# Nanobody side chains at the interface with a phage associated protein

The target was a phage associated protein from bacteria.

Target sequence: MENGQRNKRFPLEKRIFYLEHSGRYLMICALSDYSQNKHTVVMANFIYPDEKTDWRNLDDLFNELVLEELQASFMDWYPTVEEAINRHLEDFS

Starting nanobody, numbered sequentially along the chain: QVQLVESGGGLVQAGGSLRLSCAASGFRLKFFDVYWYRQAPGKEREWVAAIYVVGGRTEYADSVKGRFTISRDNAKNTVYLQMNSLKPEDTAVYYCYVLNSRSYWGQGTQVTVSA

The predicted pose of the binder on its target:
Amino acid sequence: MENGQRNKRFPLEKRIFYLEHSGRYLMICALSDYSQNKHTVVMANFIYPDEKTDWRNLDDLFNELVLEELQASFMDWYPTVEEAINRHLEDFS
Amino acid sequence: QVQLVESGGGLVQAGGSLRLSCAASGFRLKFFDVYWYRQAPGKEREWVAAIYVVGGRTEYADSVKGRFTISRDNAKNTVYLQMNSLKPEDTAVYYCYVLNSRSYWGQGTQVTVSA
Repeated sequence: MENGQRNKRFPLEKRIFYLEHSGRYLMICALSDYSQNKHTVVMANFIYPDEKTDWRNLDDLFNELVLEELQASFMDWYPTVEEAINRHLEDFS
Repeated sequence: QVQLVESGGGLVQAGGSLRLSCAASGFRLKFFDVYWYRQAPGKEREWVAAIYVVGGRTEYADSVKGRFTISRDNAKNTVYLQMNSLKPEDTAVYYCYVLNSRSYWGQGTQVTVSA
């Protein structure tokens, strides 16, 4: 199945990226809209290696924010997920 | 329209206290890690404090530990920086910052601590 055909059936995709940053991880939650070929970072939060992450709470927050985005559209969208991530990280060292 | 507005700065004598506020509009702070930075004249902007979504954890620069407290009120969509035992070296413009797909900085609020 070609990528474009599959993406029309599933136009929105949650994508999670983990970046090591100063001995901990930044969890980057992105949303890809393949119907418009747009991508955004929805949330980015530090995860600590010495503490269990409350994954259920993070999932709940993500879902709540996605619903807000679908209603109010306050996110900046980019042509690739890599650009969305790179723009997000420009303010980190 | 998305905006961060800092307030609560002013002139205070050494040993005094101030409480800074960072109020957000156009988006909800509960989803995001929030940071305070400061910039003194002729110096680079430096990190002061952070409050994280995960675990409600807070972190502080060594220079302010034990004197400053960051807190969050999601119902008021506001983050606070309580600054106690202020020193002249705390004199700076204080900025709040939120890392999002739209990385936001406030306009800053001036804190001046006189001897």

All structures and binding outcomes described here were computed rather than measured.

## CDR1, CDR3 and the target's acidic residues

The first mutant carried K30V, replacing a CDR1 lysine that formed a salt bridge with target E64. Compared with the starting design, it was predicted to bind worse. V30 made no steady contact, and binder D33 lost its hydrogen bond to target N45. Losing the charge pair probably contributed, and K30 was retained.

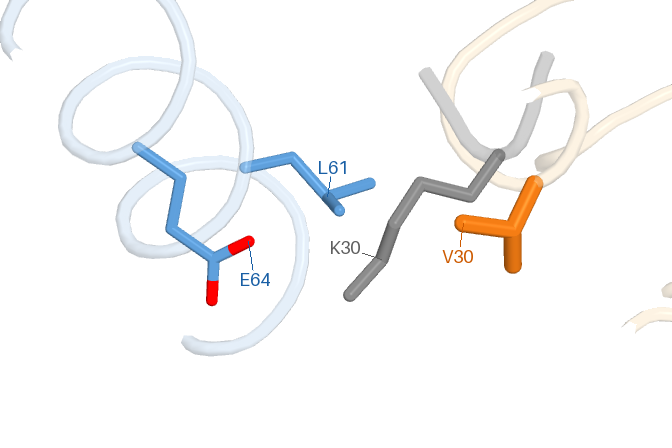
K30V near target L61 and E64, with the old side chain gray, the new one orange and target residues blue. Dashes in these pictures mark polar contacts in a single prediction; the text follows the consensus of the predictions, so the two can differ.

S103E replaced a CDR3 serine that hydrogen-bonded to target D91. Once it was introduced, the predicted interaction weakened sharply. The mutant could not be placed reliably on the target, although repulsion between the glutamate and D91 was a plausible cause.

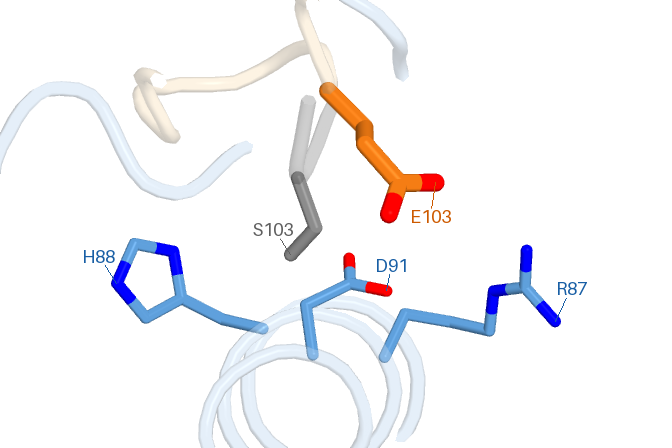
S103E beside target R87, H88 and D91.

F31Q and R57V were made together. Binder F31 lay against target L61, E64, L65 and E68, with its backbone hydrogen-bonded to target N45. In CDR2, R57 touched target Y48 and formed a salt bridge with E51. The prediction was a far worse binder, with no dependable binding geometry. Lost aromatic packing or the lost charge could each have been responsible.

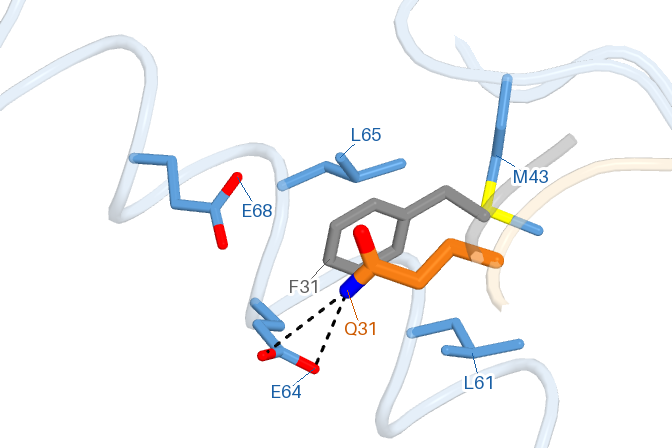
F31Q with target M43, L61, E64, L65 and E68.

F31W and S103N enlarged both the ring on the target's L61–E68 helix and the side chain bonded to target D91. The computed outcome for engagement was a large loss. The modelled complex was unreliable, so crowding at either site remained only a possibility.

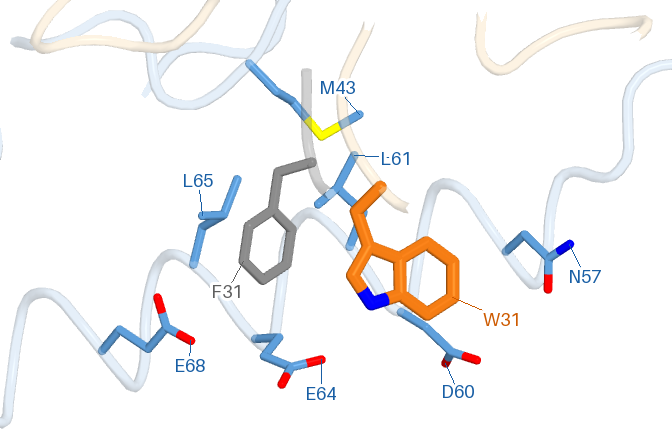
F31W among target residues including L61, E64, L65 and E68.

V53N changed a CDR2 valine that grazed target N45, L58 and L61. It came with R102L, replacing an arginine that lay against target F74 and D76, bonding to the backbone of the first and forming a salt bridge with the second. The pair greatly weakened predicted binding and left the binder's placement uncertain. Leucine could supply neither polar interaction, but its effect was not isolated.

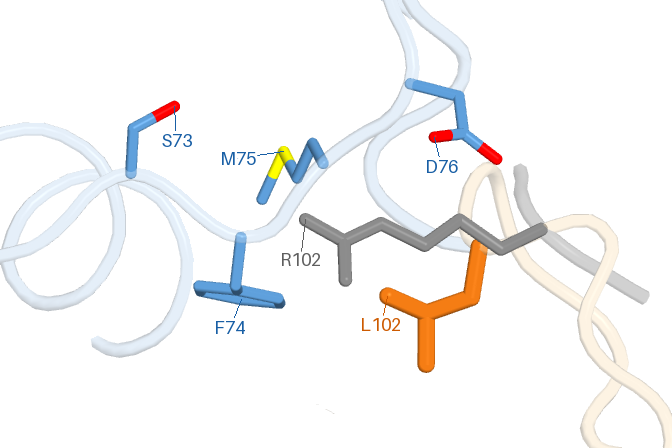
R102L beside target S73, F74, M75 and D76.

The next mutant combined F31W, Y35F, Y97F and R102S. Binder F31 met the target helix and R102 the loop around target D76, while Y35 brushed target F46 and F92, and Y97 hydrogen-bonded to target D91. Against the starting design, its binding was predicted to be worse. No trustworthy arrangement emerged to apportion the loss, and the starting sequence remained the best design so far.

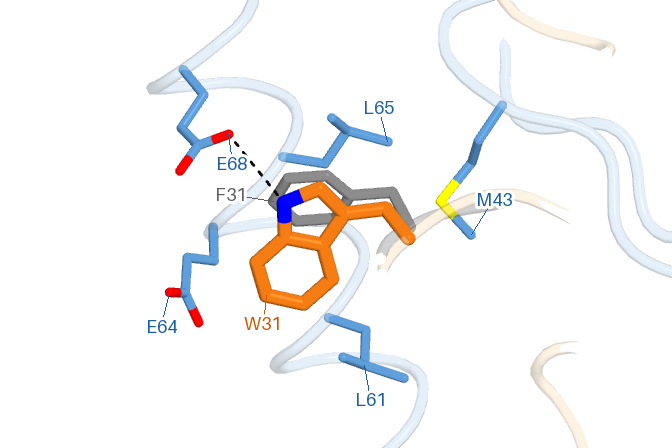
F31W with target M43, L61, E64, L65 and E68.

## Packing against the target's helices and strands

Y52F and S101H were introduced together. Binder Y52 hydrogen-bonded to target R24 and rested on F46, while binder S101 touched target V41. With both in place, the predicted interaction strengthened. F52 kept the ring contact with target F46 but gave up the hydrogen bond. H101 hydrogen-bonded to target E69 and lay against E69 and M75. The histidine's longer reach may have helped, though neither swap was tested alone. Both were carried forward.

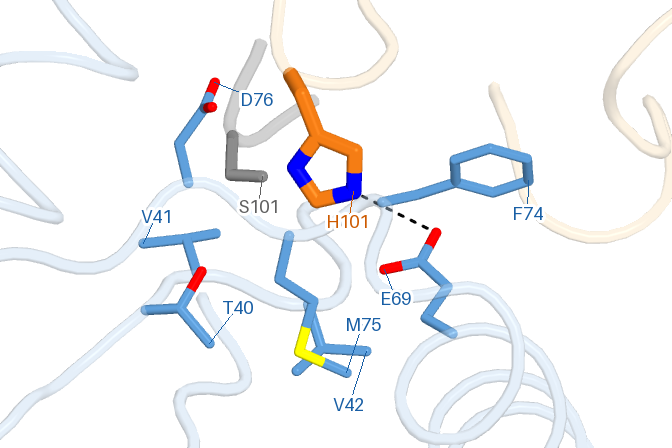
S101H near target V41, E69, F74 and M75.

F31G removed the ring that covered target L61, E64, L65 and E68. The result was a worse predicted binder than the best design so far. The nanobody shifted: the G31 backbone bonded to that of target A44, and binder R28 lost its salt bridge to target E64 while gaining contact with L65 and F74. This suggested that the ring helped hold CDR1 in position.

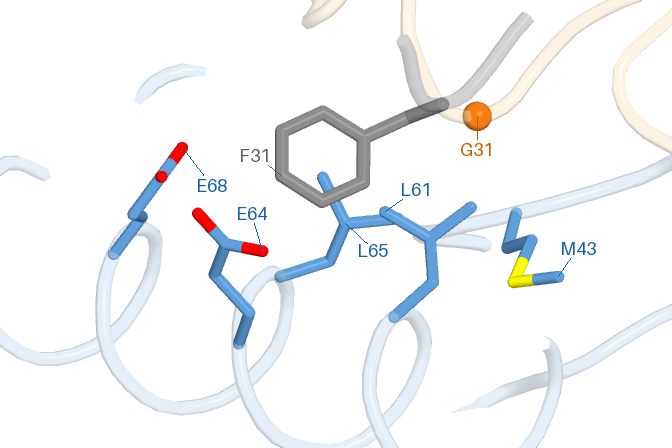
F31G with target M43, L61, E64, L65 and E68.

F31L, Y97Q, R102G and S103G altered the same ring along with part of CDR3. At this stage, binder Y97 and S103 bonded to the backbone of target D91, and R102 only skimmed target D76 and D91. The expected effect on engagement was a large loss. No reliable complex was obtained; reduced packing and a more flexible CDR3 were both possible causes.

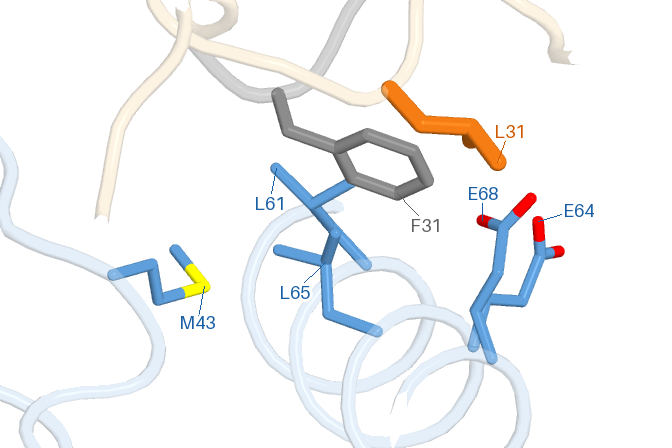
F31L with target M43, L61, E64, L65 and E68.

L99I reshaped a CDR3 side chain that sat against target H88, D91 and F92. This swap improved predicted binding and was kept. I99 touched the same residues, while binder S103 rearranged its hydrogen bonding to target D91 and H101 gained packing against target T40. Branching nearer the backbone may have settled the loop, since the contacts at position 99 did not themselves explain the gain.

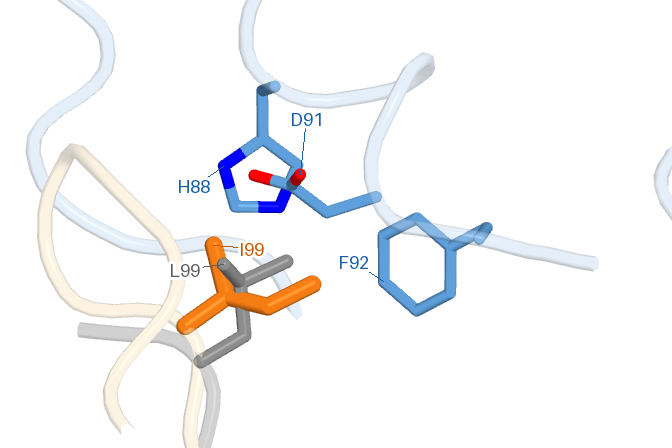
L99I against target H88, D91 and F92.

G26I, F31A and F32R in CDR1 were combined with the reversal I99L. Binder G26 had no steady contact, F31 touched target M43 and the L61–E68 helix, F32 touched target L65, and I99 met target H88, D91 and F92. Against the best design so far, computed binding was far worse. A31 reached only target L61 and L65, R32 still met L65, L99 lacked the D91 contact, and I26 found no steady partner. Removing both aromatic rings probably contributed, as may undoing L99I.

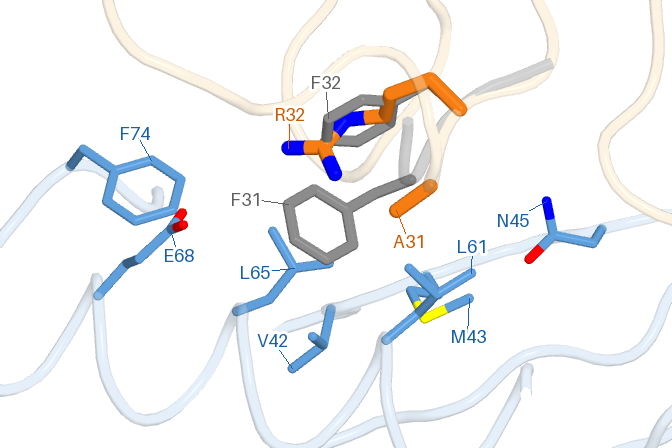
F31A and F32R near target M43, N45, L61, L65 and E68.

Another mutant carried K30S, V53Y, I99V and R102Y. Binder K30 and R102 formed salt bridges with target E64 and D76, respectively, V53 rested on target N45, and I99 on target H88, D91 and F92. Once these swaps were made, the modelled interaction weakened greatly. The new contacts could not be established, but removing two positive charges from an acidic interface was a likely cost.

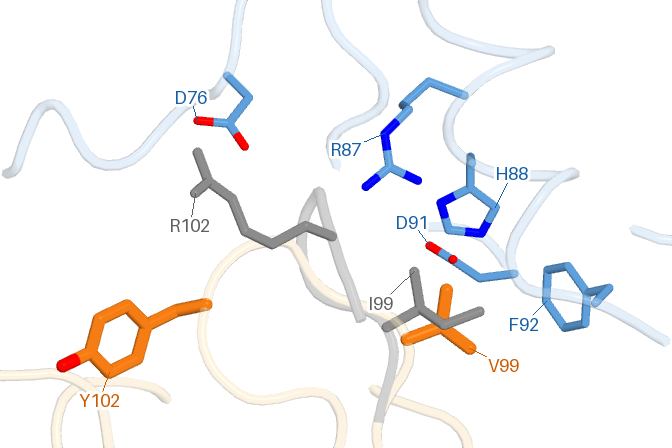
I99V and R102Y, overlaid on the earlier design's pose, with target D76, H88, D91 and F92.

## CDR2, CDR1 and the target segment from M43 to D54

V34T, V54A, G55E and N100K were made together. Binder V34 had no steady contact and V54 touched target I47, T53 and L58, while G55 and N100 only grazed target E51 and E69, respectively. The prediction was a better binder. E55 lay along target K52, T53 and D54, bonding to the D54 backbone. K100 formed a salt bridge with target E69, and its backbone bonded to H88. A54 retained only target I47, and T34 made no steady contact. The added loop contacts and charge pair plausibly helped, although no swap was isolated. All four were carried forward.

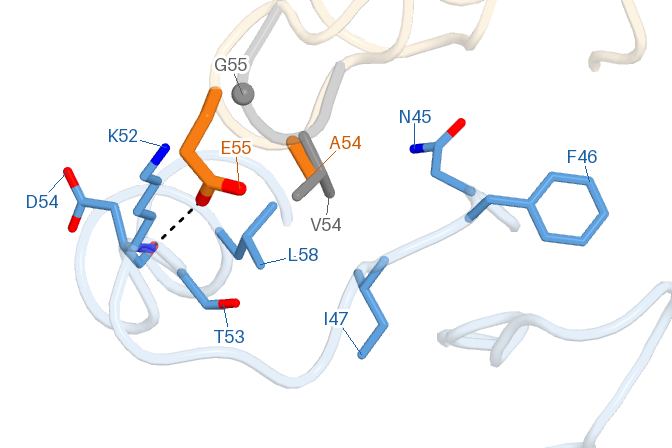
V54A and G55E near target I47, K52, T53, D54 and L58.

K30W and R57Q replaced two basic residues. Binder K30 paired with target E64, and R57 now paired with target D50 while resting on Y48. The predicted outcome for engagement was a large loss, with no credible placement of the nanobody. As with K30V, lost charge pairing was a likely contributor.

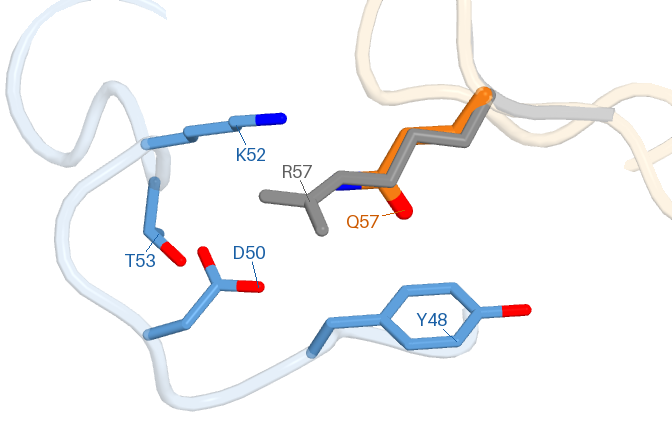
R57Q, overlaid on the earlier design's pose, with target Y48, D50, K52 and T53.

F32I replaced the CDR1 ring that contacted target M43 and L65. It weakened predicted binding. I32 lost both contacts and merely brushed target N45, suggesting that a hydrophobic side chain here also needed the ring's reach and shape.

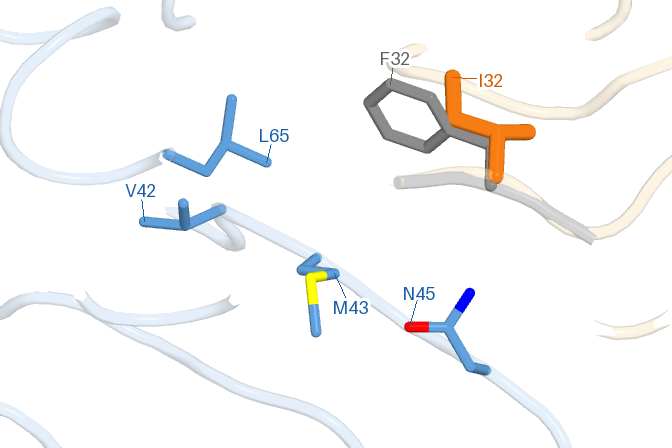
F32I with target V42, M43, N45 and L65.

F31I, A54G, R57Y and S103W spanned all three binding loops. The old residues contacted, respectively, the target's L61–E68 helix, I47, Y48 with D50, and D91. Relative to the best design so far, binding was predicted to be far worse. No dependable structure resulted, leaving lost packing, the lost salt bridge and added bulk beside target D91 as unresolved possibilities.

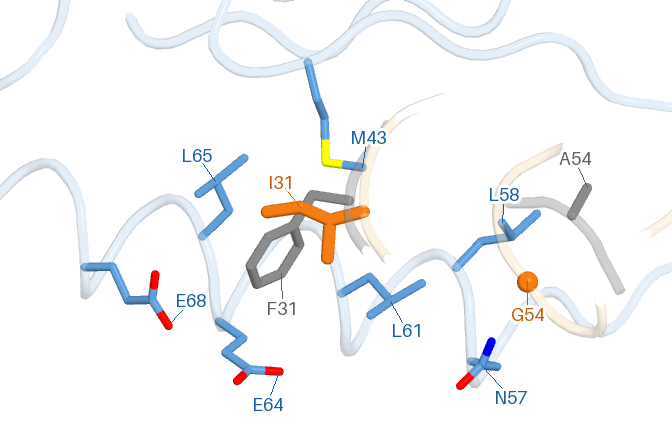
F31I and A54G, overlaid on the earlier design's pose, near target L58, L61, E64, L65 and E68.

A54T added a branched, polar side chain where the binder's alanine touched target I47. Once it was introduced, the predicted interaction weakened sharply. T54 bonded to the backbone of target F46 and touched Y48 instead of I47, and binder D33 lost its backbone bond to target N45 in favor of a side-chain bond. A hydroxyl may have been costly to bury here, but the contacts did not clearly explain so large a loss.

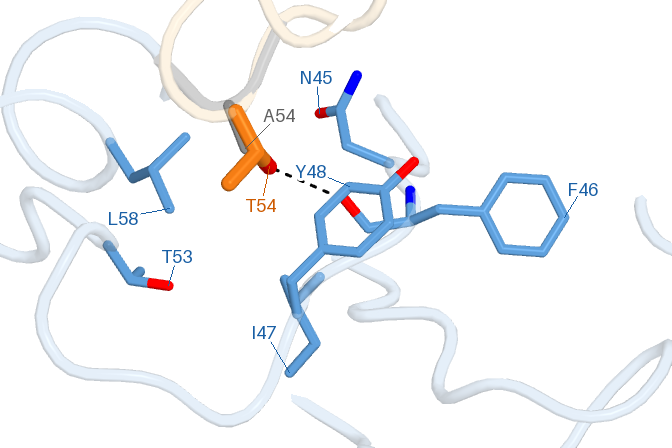
A54T near target N45, F46, I47 and Y48.

## The assembled interface

The best design overall carried V34T, Y52F, V54A, G55E, L99I, N100K and S101H. It was predicted to bind far better than the starting nanobody, and its interface was modelled with moderate confidence.

Final sequence: QVQLVESGGGLVQAGGSLRLSCAASGFRLKFFDTYWYRQAPGKEREWVAAIFVAEGRTEYADSVKGRFTISRDNAKNTVYLQMNSLKPEDTAVYYCYVIKHRSYWGQGTQVTVSA

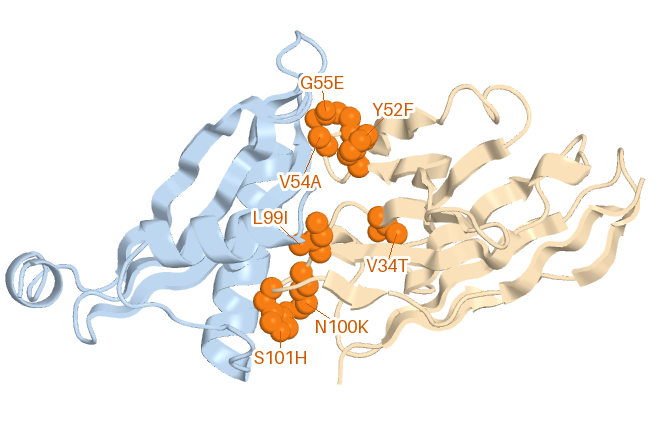
The final complex, with the target pale blue, the binder pale orange and side chains that differ from the start as orange spheres.

The predictions favored phenylalanines at binder positions 31 and 32, against the target's L61–E68 helix and nearby M43. Every mutant that replaced either fared worse. Around them, the preferred design met acidic target residues with positive charges: binder R28 with E64 and E68, K30 with E64, K100 with E69 and R57 with D50. Of these, only K30 was tested alone. Binder D33 hydrogen-bonded to the target strand at N45 and F46, and binder E59 paired with target R24.

In CDR2, the favored combination placed F52 on target F46 and Y48, a small nonpolar A54 on I47, and E55 along the target's K52–D54 loop. In CDR3, it placed isoleucine rather than leucine at 99 against target H88, D91 and F92, histidine at 101 against F74, and Y97 and a small polar S103 at D91. The predictions argued against removing the CDR1 rings or the basic residues, against threonine at 54, and against glutamate at 103. Larger neutral side chains at 103 also accompanied losses, though only in combination with other swaps.